The target was an Hpt domain-containing protein from Cryobacterium.

Target sequence: MTREEGAHLEQAALRDLDEQLGGDSVPQQRFVGDFVALWGVRTERLERALDHAHLHDADVVLLSIRSTSRMLGAVRLEAEAALMHRAVLRGDVSVARAHLPRLCSLGTEACRDLKAHFSL

Starting nanobody, numbered sequentially along the chain: QVQLVESGGGSAQPGGSLRLSCAVSGSIANIEVMGWFRQAPGKQRELVARIFHAPETINYADSVKGRFTISRDNGWNTVYLQSNSLKPEDSAVYYCNVGKLNAPLFEIKNYWGQGTQVTVSS

The predicted pose of the binder on its target:
Amino acid sequence: MTREEGAHLEQAALRDLDEQLGGDSVPQQRFVGDFVALWGVRTERLERALDHAHLHDADVVLLSIRSTSRMLGAVRLEAEAALMHRAVLRGDVSVARAHLPRLCSLGTEACRDLKAHFSL
Amino acid sequence: QVQLVESGGGSAQPGGSLRLSCAVSGSIANIEVMGWFRQAPGKQRELVARIFHAPETINYADSVKGRFTISRDNGWNTVYLQSNSLKPEDSAVYYCNVGKLNAPLFEIKNYWGQGTQVTVSS
Repeated sequence: MTREEGAHLEQAALRDLDEQLGGDSVPQQRFVGDFVALWGVRTERLERALDHAHLHDADVVLLSIRSTSRMLGAVRLEAEAALMHRAVLRGDVSVARAHLPRLCSLGTEACRDLKAHFSL
Repeated sequence: QVQLVESGGGSAQPGGSLRLSCAVSGSIANIEVMGWFRQAPGKQRELVARIFHAPETINYADSVKGRFTISRDNGWNTVYLQSNSLKPEDSAVYYCNVGKLNAPLFEIKNYWGQGTQVTVSS
């Protein structure tokens, strides 16, 4: 496995992850494992929300993706989610949906990098 | 587990200003976003402004850009909305909103205040 510094995971964020979890007692490794395990379910929920123009649901899912991507240092994933989120906030479903393939690809890459970093 | 109390609403003349405040008490851990929404009679609740925790970024509805300013204290215990150049179209009930990440479900839970009325004379 090749690690690309600065490409998908920001190391400073990973070092500070427990602090970023706030008052929750969720172990860092469990948080990462759950992110990886649930990525597909979250992208499926987002796709359904966009397909049905349920923009409130899309807003909620994208905010969660932005927050967790930031906490994990998944800089590219967080950036794509932010672009998609801005389209949702404008009510522009077609633009938001156009971002979905790239979001999914970046999420898959982030999951791969997280597995390597945490030996999952 | 979080309580939100709005203040600062009231009546204003067109072109006037109001400063809304929202005190956040209870568990403030894992706050990811704080903001203001509003709802005029017969309309859906709409976003006015939000501050995202990390990275700290601010998002405004197009209808208030340049006129309204959202801010917060350093401890995330209070969020403010400085509402300048008020128009009759700004008349609505304004709601404070806090979104917290509910790990491990990876969902944002939203908490809402009871609302404060803003009325701008026509």

All structures, and all judgments of whether a change strengthened, weakened or preserved binding, were computed rather than measured.

Bearing the F52N and E107G substitutions of the first round, the binder was predicted to bind less strongly than the starting design. F52, in CDR2, had rested against the target's L63 and H85, while E107, in CDR3, had only grazed the target's R45 and S64. The variant could not be placed reliably on the target. Losing the aromatic ring was a plausible cause, though glycine may also have loosened CDR3.

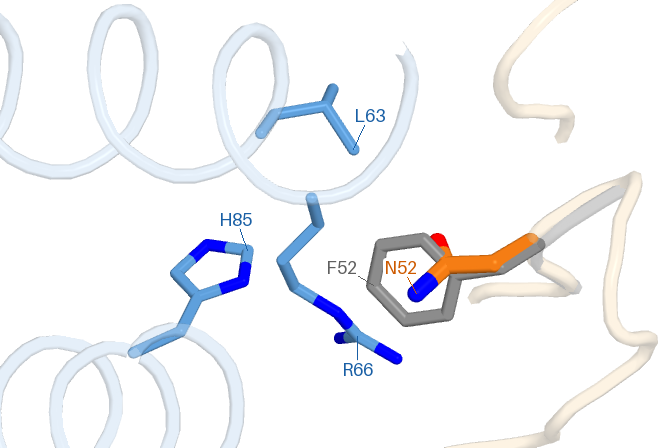
F52N laid onto the earlier pose, with the old side chain gray, the new one orange, and target residues L63, R66 and H85 blue. Here and below, any dashes link polar atoms that lie close in one sampled model; a bond that most other predictions lack is treated as absent in the text.

According to the prediction, the variant with F52Y, L101G and I108T bound worse than the running best, still the starting design. Tyrosine preserved the ring at position 52, but the CDR3 changes stripped hydrophobic bulk from L101, which had met the target's T68, and I108, which had met its L63 and S64. No dependable structure emerged to show which change mattered.

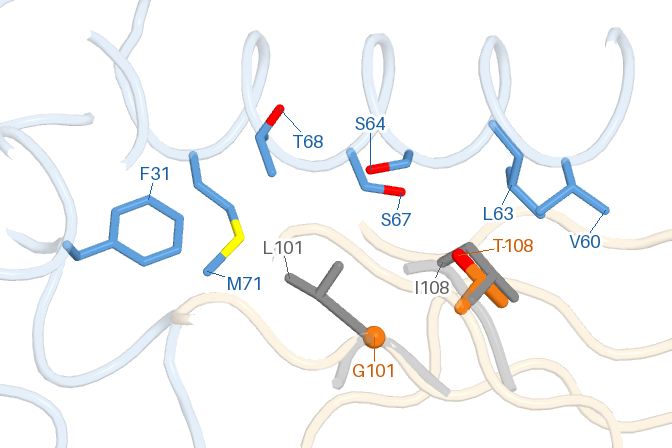
I108T and L101G on the earlier pose, near target residues L63, S64 and T68.

The binder with R50Y alone was expected to bind less avidly than the running best. R50, in CDR2, had formed a salt bridge with the target's D59. The variant's position was uncertain, but a neutral tyrosine cannot replace arginine's positive charge, so the pairing had probably been useful.

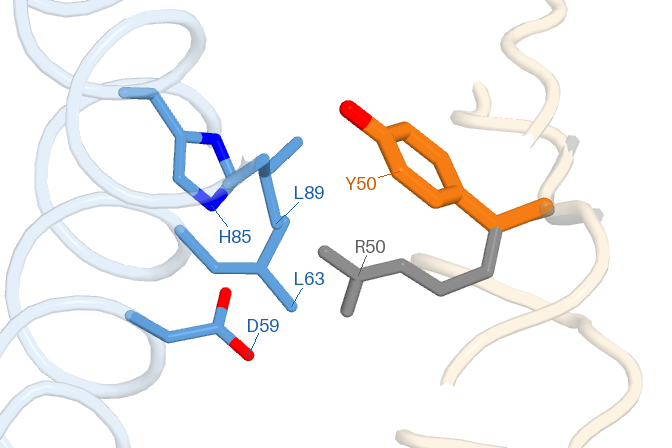
R50Y on the earlier pose, with target residues D59, L63, H85 and L89.

Introducing A29I, L101V and I108R lowered the predicted affinity, and the starting design again stood. A29, in CDR1, had only brushed the target's G22. The other changes shortened the side chain facing the target's T68 and put a charge where isoleucine had met the target's L63. Either could have disturbed the fit, but the complex was too uncertain to tell.

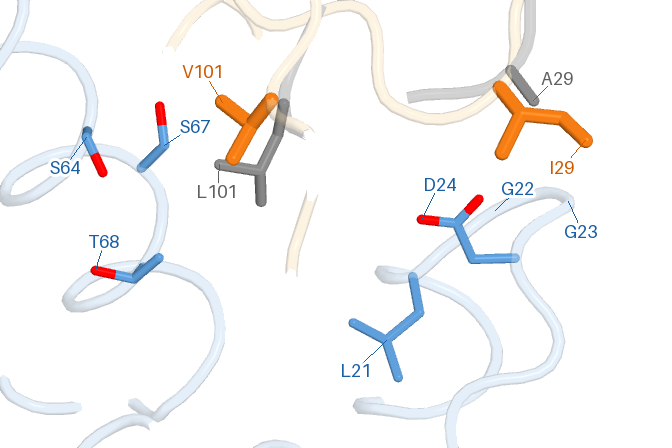
L101V and A29I on the earlier pose, near target residues G22, S67 and T68.

In the next round, computed binding with P104I improved greatly, and this variant became the running best. The CDR3 proline had made no consistent contact, and isoleucine reached the target's D24 and V26 only lightly. Nearby, the binder's F106 exchanged a backbone hydrogen bond with the target's S64 for one with its R42. Such faint new contacts hardly explained so large a gain; removing proline's backbone restraint may have let the loop settle differently.

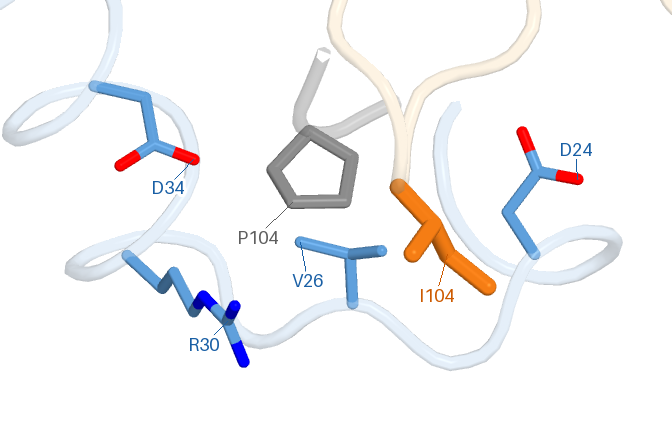
P104I with target residues D24, V26, R30 and D34.

Bearing N30V and I108Q, the binder was predicted to bind far less strongly than the new running best. N30, in CDR1, had merely skimmed the target's Q20, whereas I108 had lain against the target's L63 and S64 and made a backbone hydrogen bond to the latter. Polar glutamine at that snug site was the likelier culprit, although the changes came together and gave no trustworthy structure.

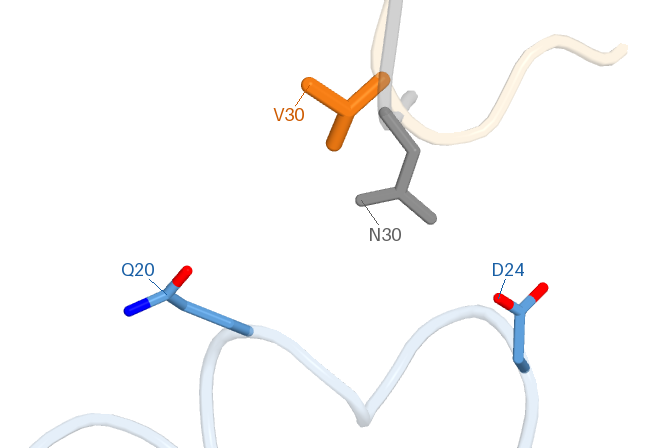
N30V on the earlier pose, beside target residues Q20 and D24.

By the prediction, the variant with E32D, F52N and A103G bound far worse than the running best. E32, in CDR1, had hydrogen-bonded to the target's S67 and formed a salt bridge with its R70; aspartate keeps the charge but has less reach. F52 had covered the target's L63, H85 and L89, and A103, in CDR3, had sat against its D24 and F31. All three changes shrank a contacting residue, and without a reliable placement their effects could not be separated.

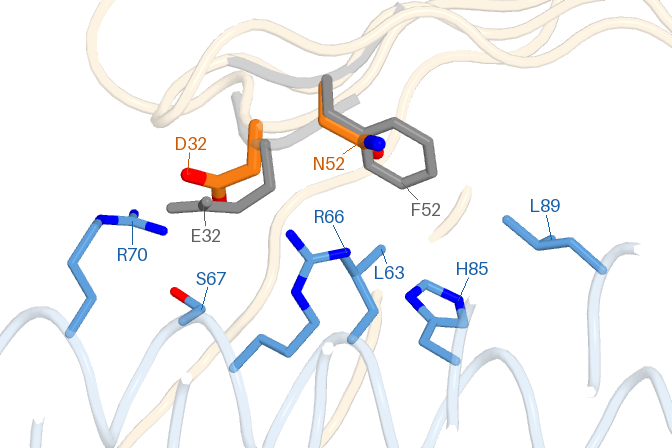
F52N and E32D on the earlier pose, with target residues L63, S67, R70, H85 and L89.

The binder with N30D, L101N and N102K was expected to bind far less avidly than the running best. N30 and N102 had been peripheral, just reaching the target's Q20 and D24, respectively. L101 had nestled against the target's T68 and M71, a surface that probably suited leucine better than a polar amide. The variant's own contacts could not be established.

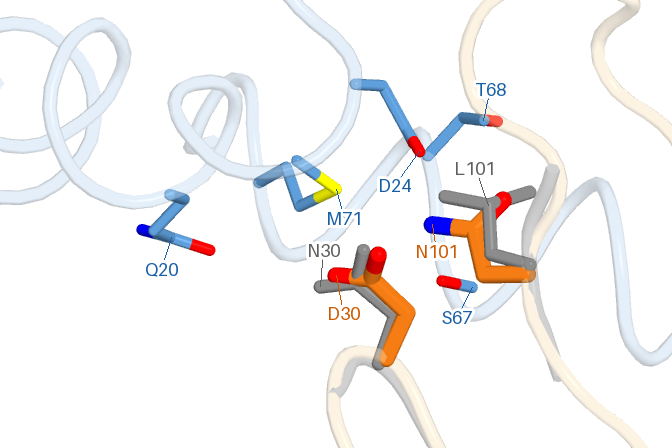
L101N and N30D on the earlier pose, near target residues Q20, T68 and M71.

Introducing A54V raised the predicted affinity, and the change was carried forward alongside P104I. In CDR2, alanine had made a backbone hydrogen bond with the target's R70; valine instead lay against that residue. Arginine has a hydrocarbon stretch beneath its charged tip, and valine's extra methyl groups may have made use of it.

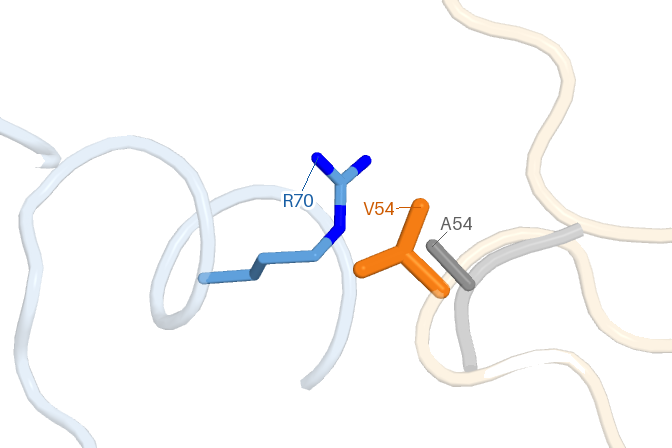
A54V beside target residue R70.

Modelled binding with F52T and A103L worsened sharply. F52 had spanned the target's L63, R66, H85 and L89, but threonine kept only a glancing contact with R66. At position 103, leucine retained the target's F31 and met M71 in place of D24. Elsewhere in CDR3, F106 regained its backbone hydrogen bond to the target's S64 as I108 lost its own, and L101 and F106 lost touch with the target's F31 and L38, respectively. Either the missing ring or the rearranged loop could have been responsible.

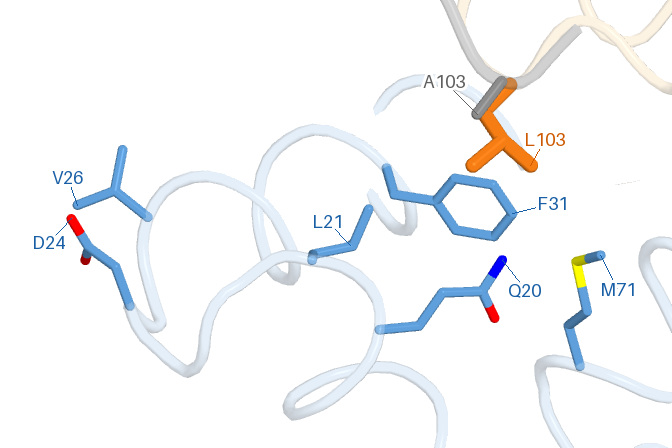
A103L among target residues D24, F31 and M71.

Bearing F52T alone, the binder was predicted to bind far less strongly than the running best, and it could not be positioned with confidence. This round isolated the threonine, showing that it was sufficient for a large loss in this design. A small, partly polar side chain presumably could not cover the target's patch around L63, H85 and L89 as phenylalanine had.

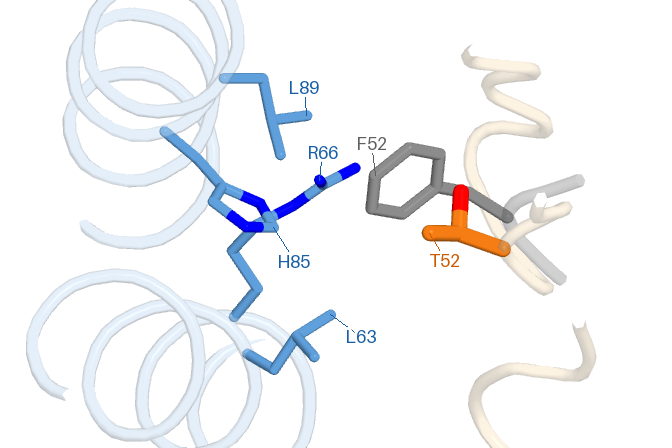
F52T with target residues L63, R66, H85 and L89.

According to the prediction, the variant with V33A and G99A bound better than the running best, and both changes were kept. V33, in CDR1, had leaned on the target's L63, but alanine there made no steady contact. In CDR3, A99 just reached that same leucine, which glycine had not. The binder's F52 also lost its contact with the target's R66. These contacts did not explain the gain, which may have reflected a better fit between the loops or a stiffer CDR3.

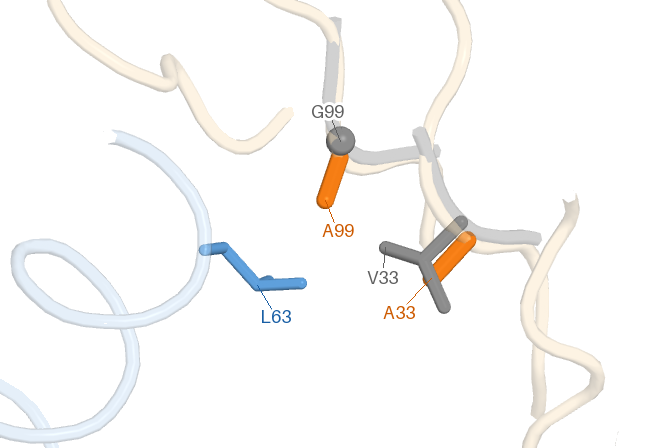
V33A and G99A around target residue L63.

With F52T made in this updated design, the binder was expected to bind less avidly than the running best. Phenylalanine's close fit with the target's L63, H85 and L89 gave way to slight contacts with L63 and R66. The penalty was plain but smaller than before, suggesting that the cost of losing the ring depended on the surrounding binder residues.

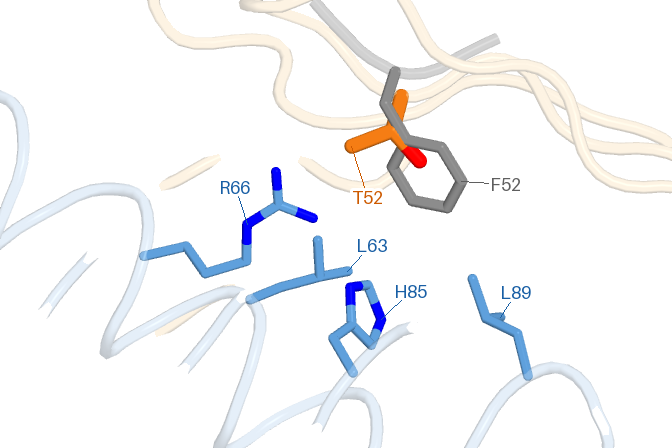
F52T facing target residues L63, R66, H85 and L89.

Introducing F52T, K109Q and N110E left the predicted affinity about the same, so the running best was retained. T52 again made only light contacts, and position 109 in CDR3 engaged the target with neither side chain. N110 had scarcely reached the target's V60, whereas E110 settled against V60 and H56 and hydrogen-bonded to the histidine. The binder's A33, framework F37 and R50 gained contacts with the target's L63, H56 and L89, respectively, while E32, L101 and F106 each gave up an interaction. The new hold around H56 plausibly offset the missing ring.

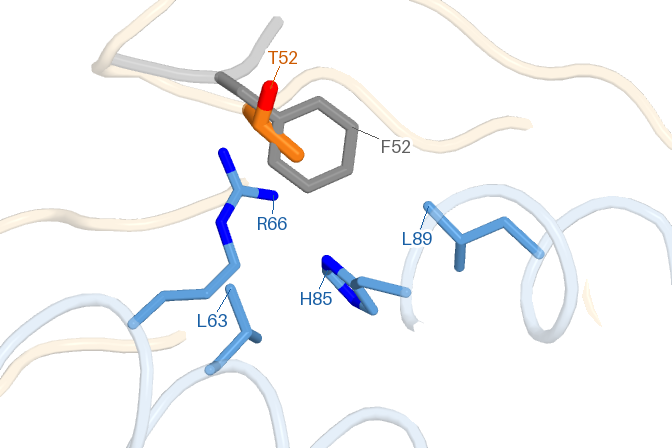
F52T shown against target residues L63, R66, H85 and L89.

Computed binding with I108K worsened greatly. Isoleucine had fitted against the target's L63 and S64, with a backbone hydrogen bond to the serine, and the lysine variant yielded no credible arrangement. Burying a charge there was probably costly. This single change supported what the threonine, arginine and glutamine combinations had only suggested: position 108 seemed to need a hydrophobic side chain.

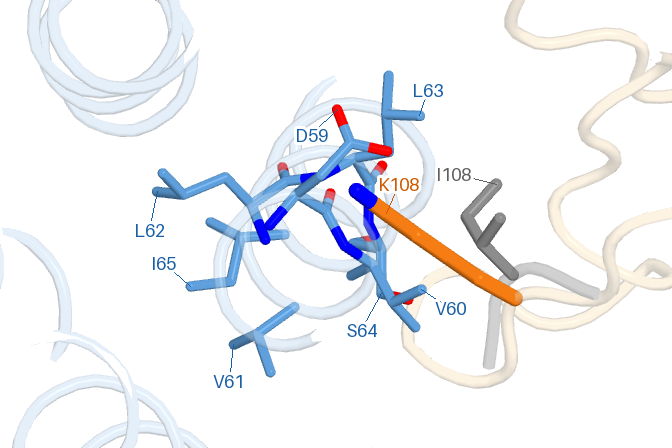
I108K on the earlier pose, beside target residues V60, L63 and S64.

Bearing F52T, A103L and N110E, the binder was predicted to bind more strongly, and it became the running best. T52 only grazed the target's R66 and H85, L103 met the target's F31 as alanine had, and E110 again engaged its H56 and V60. The added contacts of the binder's A33, F37 and R50 returned, although E32 lost its hydrogen bond to the target's S67 and F106 no longer pressed against the target's L38 and R42. Since F52T alone had hurt, the other two changes together evidently outweighed it, perhaps through the hold on H56 and fuller coverage of F31.

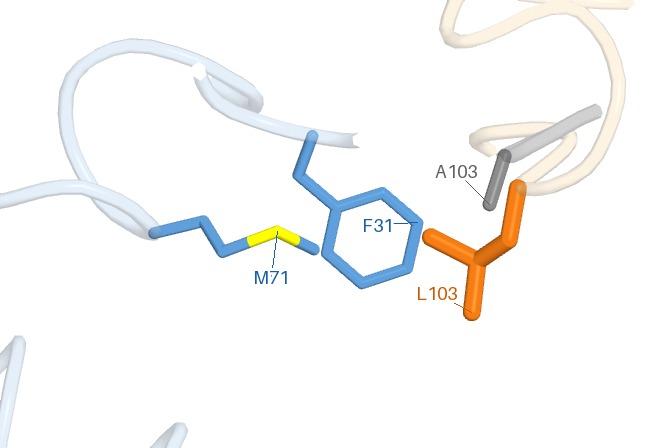
A103L with target residues F31 and M71.

That design was the best overall and was predicted to bind far better than the start. It carried V33A, F52T, A54V, G99A, A103L, P104I and N110E.

Final sequence: QVQLVESGGGSAQPGGSLRLSCAVSGSIANIEAMGWFRQAPGKQRELVARITHVPETINYADSVKGRFTISRDNGWNTVYLQSNSLKPEDSAVYYCNVAKLNLILFEIKEYWGQGTQVTVSS

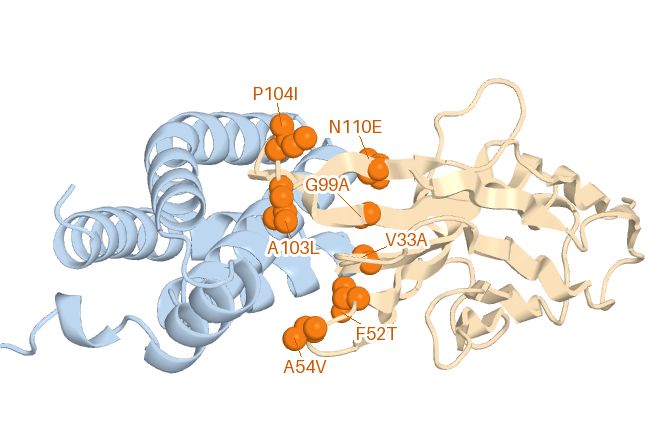
The whole final complex, with the target pale blue, the binder pale orange, and side chains that differ from the start as orange spheres.

For this target, the predictions favored a hydrophobic CDR3 laid across the helices. The binder's aromatic F106, never varied, sat among the target's F31, F35, M71 and L72, supported by L101 against the target's S67 and T68, L103 against F31, and I108 against V60, L63 and S64. Complementary polar groups surrounded this core: the binder's R50 paired with the target's D59, E32 with R70, E107 with R45, and E110 with H56. Isoleucine in place of proline at 104, valine at 54, and alanines together at 33 and 99 were also favored.

The predictions argued most directly against lysine at 108 and tyrosine in place of R50. Other polar residues at 108, and smaller or polar ones at 101, also fared badly, though only combinations tested them. At 52, phenylalanine was preferred when nothing else changed, and threonine was tolerated only in designs that also had glutamate at 110 reaching the target's H56.